# Editing an antibody Fv against a DUF4160 domain-containing protein

The starting design was an antibody Fv seated along a largely helical face of a DUF4160 domain-containing protein from unclassified Acidobacteriota. All structures and binding outcomes here were computed, not measured.

Target sequence: MLERRYTLASGLPPFQQIVRGSLVTRYRRCGKPTCHCVNTEGHGPAHYLVVTLKPGKTEQIFLSEEMLPVVRRYLENYSRWWGALEKVSEVNRRLLRMRVAGLAEEAPASKSGRPT

Starting design: VH: EVQLQESGPSLVKPSQTLSLTCSVTGDFVKYQFWSWIRKFPGNKLEYMGYISYNGNTYYHPSLKSRISITRDTSKNQHYLQLSSVTTEDTATYYCANSQGDYWGEGTLVTVSA VL: DIVLTQSPATLSVTPGDSVSLSCRASQSVYNALHWYQQKSHESPRLLIKYANERASGIPSRFSGSGSGTDFTLSINSVETEDFGMYFCQQHFKQAQTFGGGTKLEIK

Predicted complex (target, then binder):
Amino acid sequence: MLERRYTLASGLPPFQQIVRGSLVTRYRRCGKPTCHCVNTEGHGPAHYLVVTLKPGKTEQIFLSEEMLPVVRRYLENYSRWWGALEKVSEVNRRLLRMRVAGLAEEAPASKSGRPT
Amino acid sequence: EVQLQESGPSLVKPSQTLSLTCSVTGDFVKYQFWSWIRKFPGNKLEYMGYISYNGNTYYHPSLKSRISITRDTSKNQHYLQLSSVTTEDTATYYCANSQGDYWGEGTLVTVSA
Amino acid sequence: DIVLTQSPATLSVTPGDSVSLSCRASQSVYNALHWYQQKSHESPRLLIKYANERASGIPSRFSGSGSGTDFTLSINSVETEDFGMYFCQQHFKQAQTFGGGTKLEIK
Repeated sequence: MLERRYTLASGLPPFQQIVRGSLVTRYRRCGKPTCHCVNTEGHGPAHYLVVTLKPGKTEQIFLSEEMLPVVRRYLENYSRWWGALEKVSEVNRRLLRMRVAGLAEEAPASKSGRPT
Repeated sequence: EVQLQESGPSLVKPSQTLSLTCSVTGDFVKYQFWSWIRKFPGNKLEYMGYISYNGNTYYHPSLKSRISITRDTSKNQHYLQLSSVTTEDTATYYCANSQGDYWGEGTLVTVSA
Repeated sequence: DIVLTQSPATLSVTPGDSVSLSCRASQSVYNALHWYQQKSHESPRLLIKYANERASGIPSRFSGSGSGTDFTLSINSVETEDFGMYFCQQHFKQAQTFGGGTKLEIK
């Protein structure tokens, strides 16, 4: 159990490369009678990172094409972080159950005294 | 370790809907991106689409009217449905995480009258 | 769709040879290109992600290079377990695509 937490943590992508949200691609019509978008799919494509901050409130960030692979990687990295946190929490819940039942699991010698 | 396993029928008749299940162990379907990929005879790979951790889907334009990717986070499974199949949909179907480092074993689906 | 053209289609080599496999994109995919190996009756195995980053557990004899439209997978001193199919995949657009593959076979 303790080695699994270490393995999960050591495989994480850098925290500077995580972001939550969805990639959205939109085509827009500008409403101008002379614009080619009147007769086509509209202006575009336009790419955005869309983030729900709270119910009814979202943030949109316009993305150039060269930023798409960067942001896609950040979104996947967020997913990897989230999954790892859930797996560590599951291990820790199993350890807590053993302590409540009168069993204690020996912790590795990596205790530093720092909270978390 | 993360393990993925495809399951479903190996034979489907033309015009029917192909339905496949990907069962995941060692990771949580709820928190990850999951993709479906198929390999045609002749070694041609085709990316079909994904489902994200917030439930949003992407479908390849060549399939978009026929494909559905869904999930059941309580069963830790995700699913592929492909409607109105033809013999051209005969392929080995794989589920994978979208990062590409975990793949299922693949399941051959034959579309034949 | 972004077309990925892999060359050569087949590469016959003796174990110990060093080889390079090419993948060319019809438009820039920046660094969003992955390389996979697929042996007979096996699932694809991620080798290289983002053009030049080895995936976990991949031997150092595999390396990737390139950006934009031209990408190379290099295998230094091919081993007998390396024979099989190699595919590139662009991850730049949501409409992801794979190359047609290069078969690496024993001479």

Numbering is sequential along each chain; binder residues are marked VH or VL, and unmarked residues are the target's. VL covered the stretch from E65 to E76, and VH continued from E76 to K87. Aromatic binder side chains lay against this surface, while VL E53, VH D101 and VH D27 formed salt bridges with R73, R80 and K87, respectively. Each variant was made from and compared with the best design so far, called the parent. Edits were carried forward only where stated.

## 1. VH Y31L and VL Y30F

VH Y31 rested on W82 and E86 and hydrogen-bonded to S79 through its backbone; VL Y30 lay against E65, E66 and P69. With leucine and phenylalanine in their places, the predicted hold on the target loosened greatly. No reliable pose emerged, leaving it unclear which tyrosine mattered.

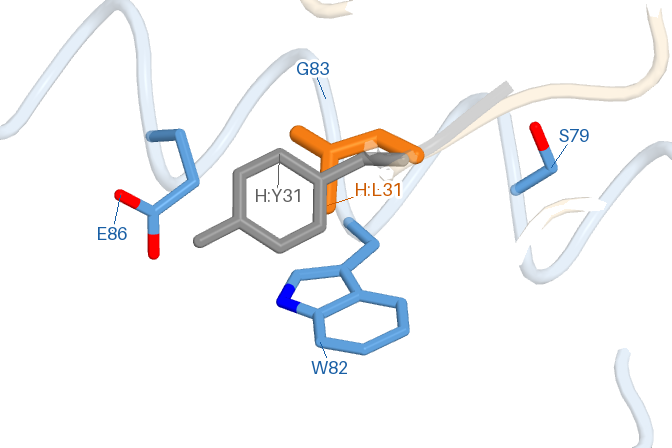
VH Y31L overlaid on the parent's pose, with the old side chain gray, the new one orange, and target S79, W82, G83 and E86 blue. Dashes in these pictures mark polar contacts in a single prediction; the text goes by what most predictions agree on, which may be fewer bonds.

## 2. VH G26A, VL Y30F and VL F92I

The VH G26 backbone bonded to K87, and VL Y30 touched E65, E66 and P69. VL F92 covered L68 and P69, with a backbone bond to R72. Placed in the parent, these edits shifted predicted binding very unfavorably. The binder could not be positioned with confidence. Branched isoleucine may cover L68 and P69 less well than a flat ring, although that edit was not isolated.

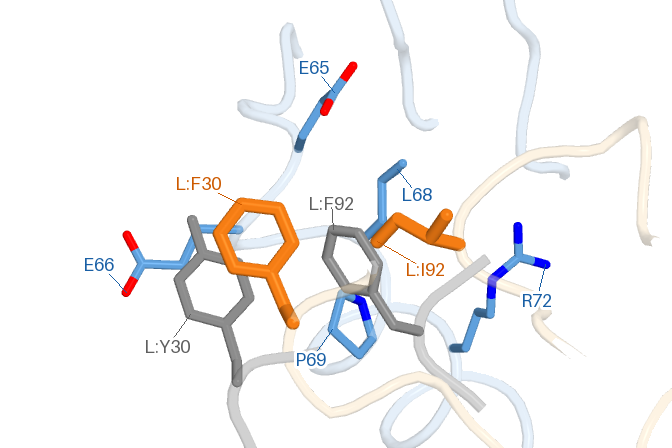
VL F92I and VL Y30F beside target E65, E66, L68, P69 and R72.

## 3. VH Q32E and VL E53Y

VH Q32 hydrogen-bonded to the backbone and side chain of S79, and VL E53 paired with R73. The complex bearing these edits was predicted to be far looser than the parent's, and its geometry was uncertain. Glutamate lacks the amide's hydrogen-bond donor and tyrosine cannot form a salt bridge, so either edit could have been costly.

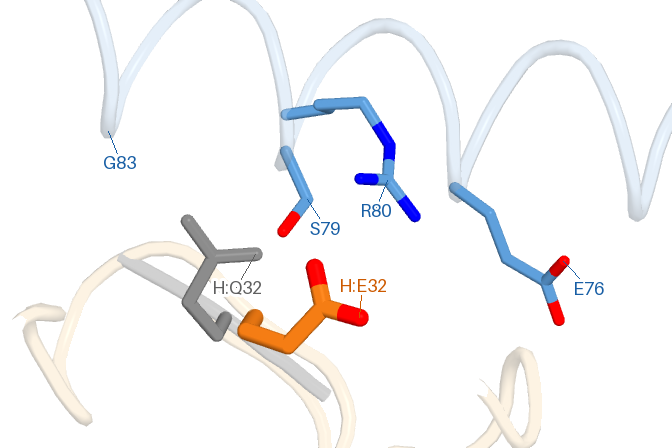
VH Q32E overlaid on the parent's pose near target E76, S79, R80 and G83.

## 4. VH G26Y and VL Q94S

VH G26 held K87 through its backbone, whereas VL Q94 only grazed R72. Modeling suggested that the edited binder retained about the same affinity. VH Y26 made marginal contact with K87, as did VL S94 with R72. The glycine's backbone bond therefore seemed dispensable in this setting.

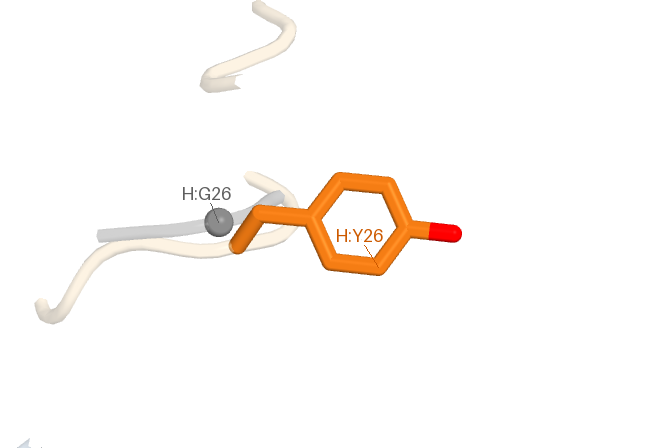
VH G26Y, with no target residue near enough to be drawn.

## 5. VH K30R, VH Y53N and VL Q94N

VH K30 had no lasting target contact, VH Y53 leaned on Y78, S79 and W82, and VL Q94 brushed R72. With these edits, the predicted hold tightened, and the variant became the parent. VH N53 hydrogen-bonded to S79 and VL N94 to R72, while VH R30 stayed free and VH F33 left S79. The short amides may have placed their polar groups well enough to outweigh the lost aromatic packing.

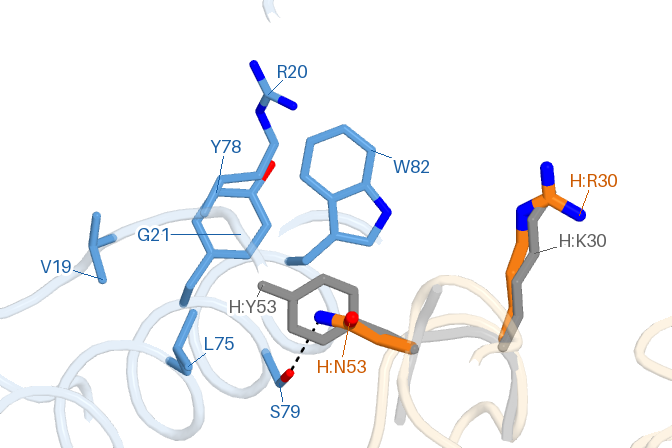
VH Y53N and VH K30R, with target residues including R20, Y78, S79 and W82.

## 6. VH Y31D, VL K49Y and VL E53D

VH Y31 bonded to S79 and covered W82, G83 and E86. Framework residue VL K49 made no steady contact, and VL E53 paired with R73. Introduced into the parent, the edits shifted computed binding sharply for the worse, and no dependable pose resulted. VH D31 may have been repelled by E86, and the shorter VL D53 may have fallen short of R73.

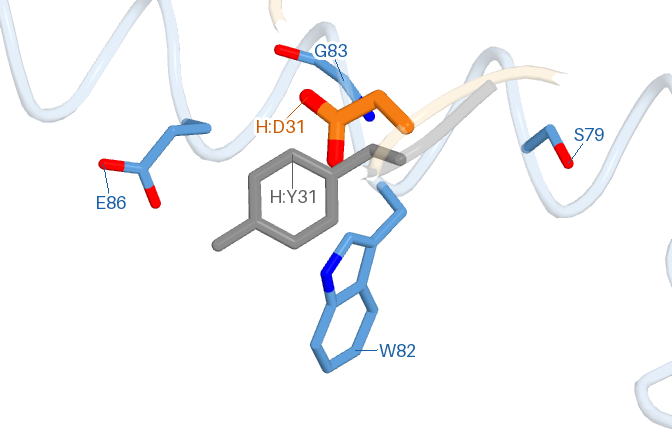
VH Y31D overlaid on the parent's pose beside target S79, W82, G83 and E86.

## 7. VH Q32W, VH N53I and VH S98K

VH Q32 and VH N53 both hydrogen-bonded to S79, while VH S98 skimmed E76. The modeled complex with these edits was much looser than the parent's, with no well-defined arrangement. Replacing both amides around a small serine with larger hydrophobic groups plausibly removed hydrogen bonds and crowded the helix.

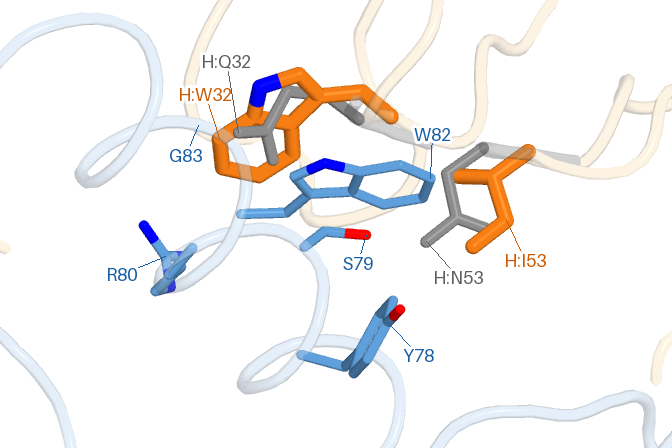
VH Q32W and VH N53I near target Y78, S79, R80, W82 and G83.

## 8. VH Y31L, VH N54H and VH Q99E

VH Y31 contacted S79, W82, G83 and E86, and VH N54 lightly touched G21 and S22. VH Q99 hydrogen-bonded to the E76 backbone and to R80. Modeling suggested that the binder lost much of its affinity upon these edits, and its placement was unreliable. An acid at VH 99 could repel E76 and could not donate a bond to its backbone, though the other edits may have contributed.

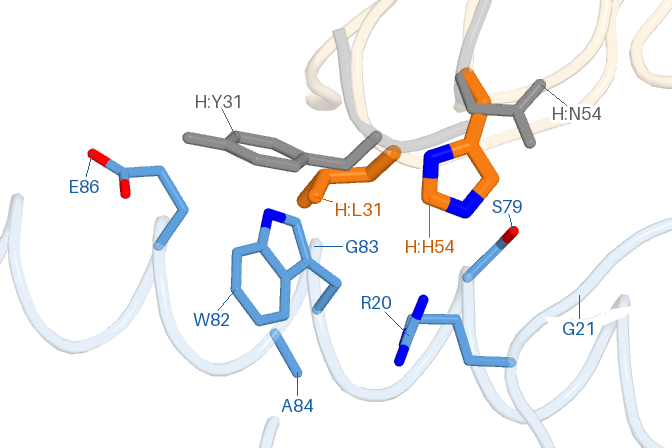
VH Y31L and VH N54H overlaid on the parent's pose, with target residues including G21, S22, W82 and E86.

## 9. VH G26E, VH Y31F and VH S98Q

VH G26 bonded to K87, VH Y31 engaged S79, W82, G83 and E86, and VH S98 scarcely reached E76. With these edits, the predicted hold loosened markedly. VH F31 kept the tyrosine's contacts, VH Q98 grazed R72, and new salt bridges joined VH E26 to R4 and K87 and VH R30 to E86. However, VH Q32 lost S79 and VH F28 lost E86. Those losses may have outweighed the added charge pairs, but the contacts did not clearly explain so large a drop.

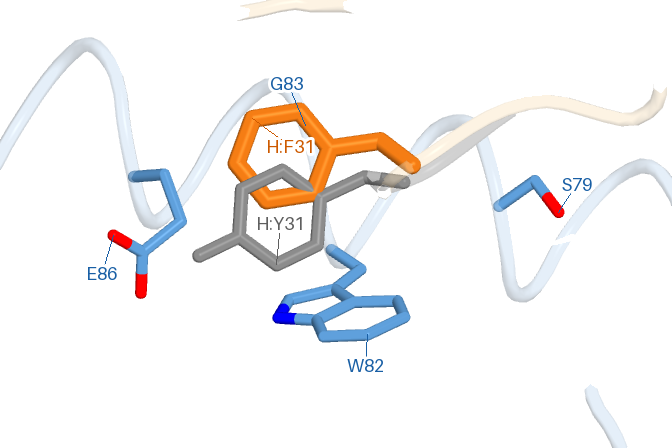
VH Y31F beside target S79, W82, G83 and E86.

## 10. VH Y31M and VL Y50F

VH Y31 sat on the patch around W82, while VL Y50 lay against R73 and hydrogen-bonded to E76. In the parent, these edits moved predicted binding strongly in the unfavorable direction. No trustworthy pose was obtained. Phenylalanine lacks the hydroxyl needed for the E76 bond, a possible cost that could not be separated from the methionine's effect.

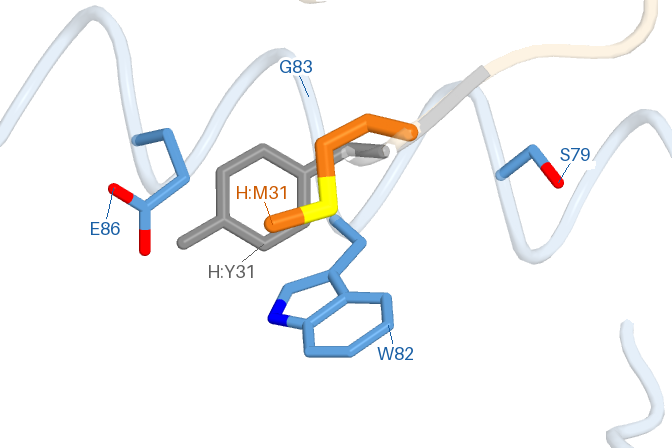
VH Y31M beside target S79, W82, G83 and E86.

## 11. VH F28D, VH D101E and VL K93E

VH F28 packed against E86 and K87, VH D101 paired with R80, and VL K93 only brushed R72. The complex bearing these edits was predicted to be looser than the parent's. VH E101 preserved the salt bridge and VL E93 remained peripheral, but VH D28 made no steady contact. VH Q32 and VH N53 lost their bonds to S79, although VH N53 now packed against it and VH F33 reached L75 and E76. Losing the ring and the S79 bonds probably cost more than this packing returned.

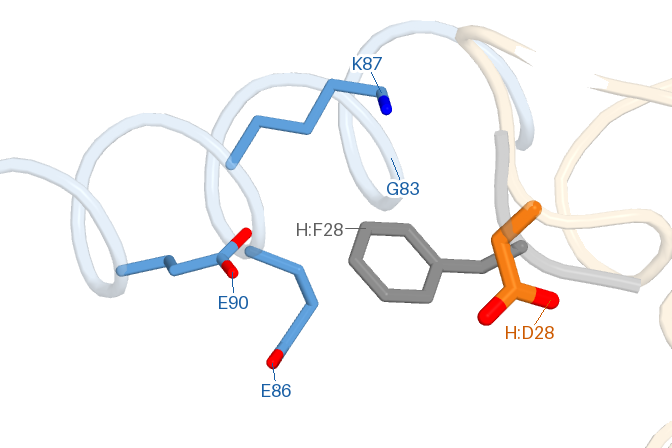
VH F28D with target G83, E86, K87 and E90.

## 12. VH G26A, VH N54S and VL N94S

VH G26 bonded to K87, VH N54 skirted G21 and S22, and VL N94 bonded to R72. Modeling suggested a large loss of affinity upon these edits, with no settled pose. Serine may have been too short to reach R72. Yet variant 4 tolerated VL S94 and a bulky VH Y26, so the size of the loss remained unexplained.

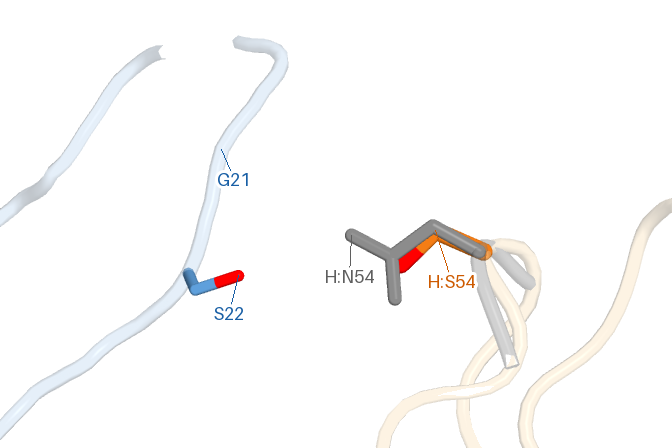
VH N54S overlaid on the parent's pose near target G21 and S22.

## 13. VL Y30L and VL Y50R

VL Y30 rested on E65 and E66, and VL Y50 engaged R73 and E76. With leucine and arginine substituted, the computed hold loosened. VL L30 touched only E66, and VL R50 brought its positive charge against R73. The salt bridge from VL E53 to R73 disappeared, as did the contacts of VH Q32 with S79, while VH F33 and VH N53 gained packing. Repulsion between the arginines likely contributed.

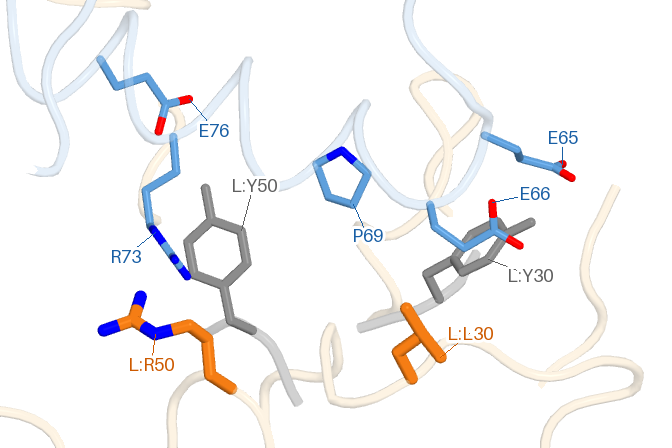
VL Y50R and VL Y30L near target E65, E66, P69, R73 and E76.

## 14. VH Y31T, VH Q32N and VH N53Y

All three outgoing residues hydrogen-bonded to S79, and VH Y31 also covered W82, G83 and E86. Together, the edits shifted predicted binding favorably and were carried forward. VH T31 kept the backbone bond and the packing on W82 and G83, and VH N32 bonded to S79. The restored VH Y53 lay against R20, Y78 and W82 and bonded to the G21 backbone. VH R30 gained a salt bridge with E86, while VH D27 lost its bridge with K87. The compact threonine may have opened access to E86 as the tyrosine tied the target's loop and helix into one contact patch.

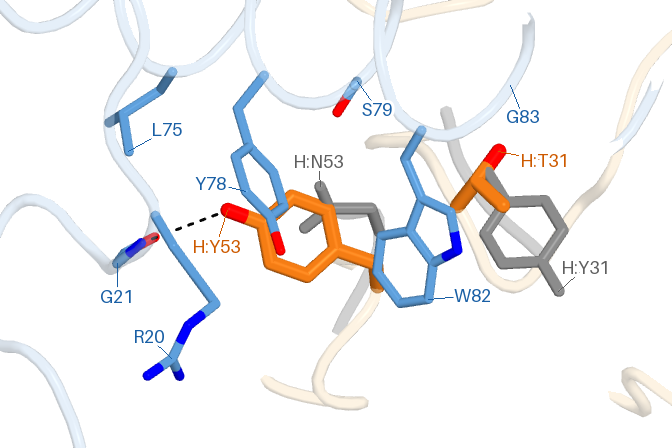
VH Y31T and VH N53Y, with target residues including R20, G21, Y78, S79 and W82.

## 15. VH N54D and VL H91N

VH N54 had no persistent contact, whereas VL H91 packed against R72 and bonded to it through the backbone. The complex bearing both edits was predicted to be tighter, and this variant became the parent. VH D54 formed a salt bridge with R20, and VL N91 kept the R72 contacts. VL Y50 added a bond to the R73 backbone and packing on E76. Both the new charge pair and a closer fit around the smaller asparagine may have helped.

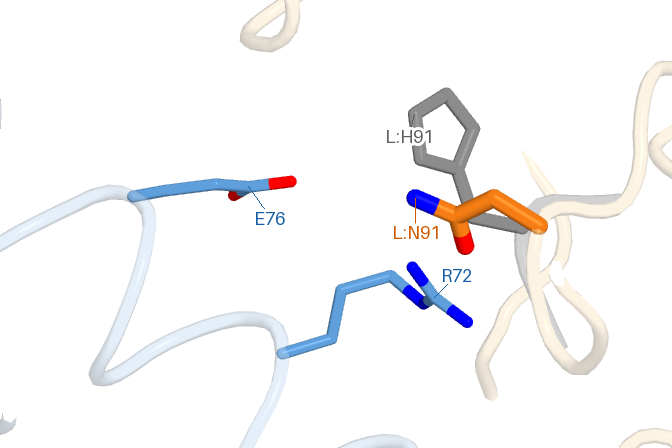
VL H91N beside target R72 and E76.

## 16. VH G100R and VL F92Y

VH G100 made no steady contact; VL F92 covered E65, L68 and P69 and bonded to R72 through its backbone. Modeling suggested that affinity was roughly retained, and the parent was kept. VH R100 paired with E76, VL Y92 preserved the ring's contacts and added a bond to the E65 backbone, and VL Y30 reached P69. The new polar contacts may only have repaid the cost of shedding water.

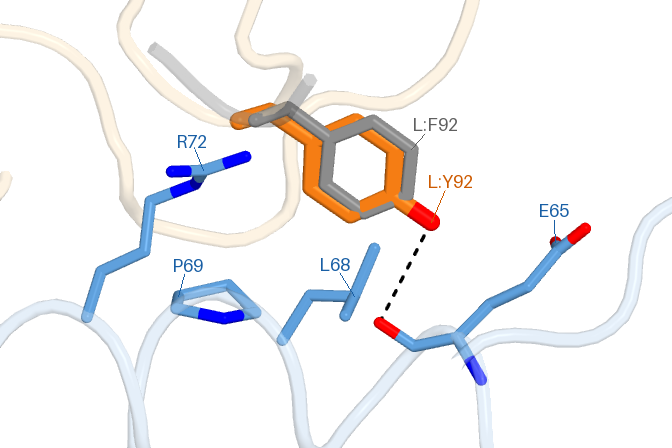
VL F92Y beside target E65, L68, P69 and R72.

## What the target wants from a binder

Variant 15 was the best design overall, with predicted binding far better than the start's. It carried VH K30R, VH Y31T, VH Q32N, VH N54D, VL H91N and VL Q94N, and its interface was modeled with confidence.

Final design: VH: EVQLQESGPSLVKPSQTLSLTCSVTGDFVRTNFWSWIRKFPGNKLEYMGYISYDGNTYYHPSLKSRISITRDTSKNQHYLQLSSVTTEDTATYYCANSQGDYWGEGTLVTVSA VL: DIVLTQSPATLSVTPGDSVSLSCRASQSVYNALHWYQQKSHESPRLLIKYANERASGIPSRFSGSGSGTDFTLSINSVETEDFGMYFCQQNFKNAQTFGGGTKLEIK

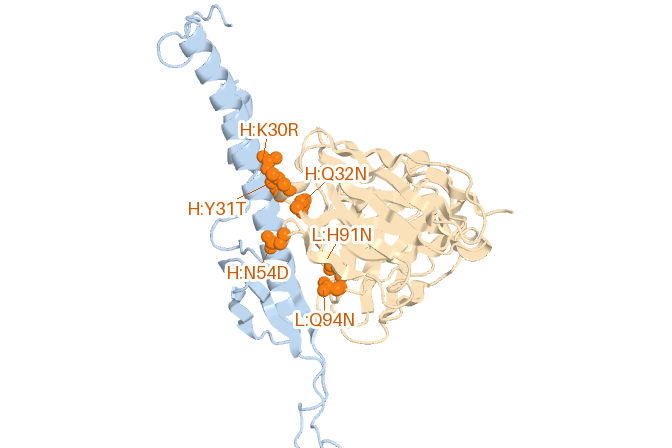
The final complex, with the target pale blue, the binder pale orange and side chains that differ from the start as orange spheres.

Because edits always came in groups, preferences at single positions remain inferences. The predictions favored opposite charges facing the target's charged residues: acids at VH 54, VH 101 and VL 53 for R20, R80 and R73, and arginine at VH 30 for E86. Along the middle of the helix they favored neutral amides, with VH N32 at S79, VH Q99 at E76, and VL N91 and VL N94 at R72. Rings supplied much of the packing: VH F28 on G83, E86 and K87, VH Y53 between R20 and W82, VL Y30 on E65 and E66, VL Y50 on R73 and E76, and phenylalanine or tyrosine at VL 92 on L68 and P69. At VH 31, threonine sufficed alongside its companion edits.

The predictions disfavored variants that put a positive charge beside R73, replaced the amide at VH 32 or VH 99 with an acid, crowded S79, or removed the ring at VH 28, VL 50 or VL 92. Added salt bridges did not guarantee better predicted binding, and the favored designs all kept their hydrogen bonds to S79 and R72.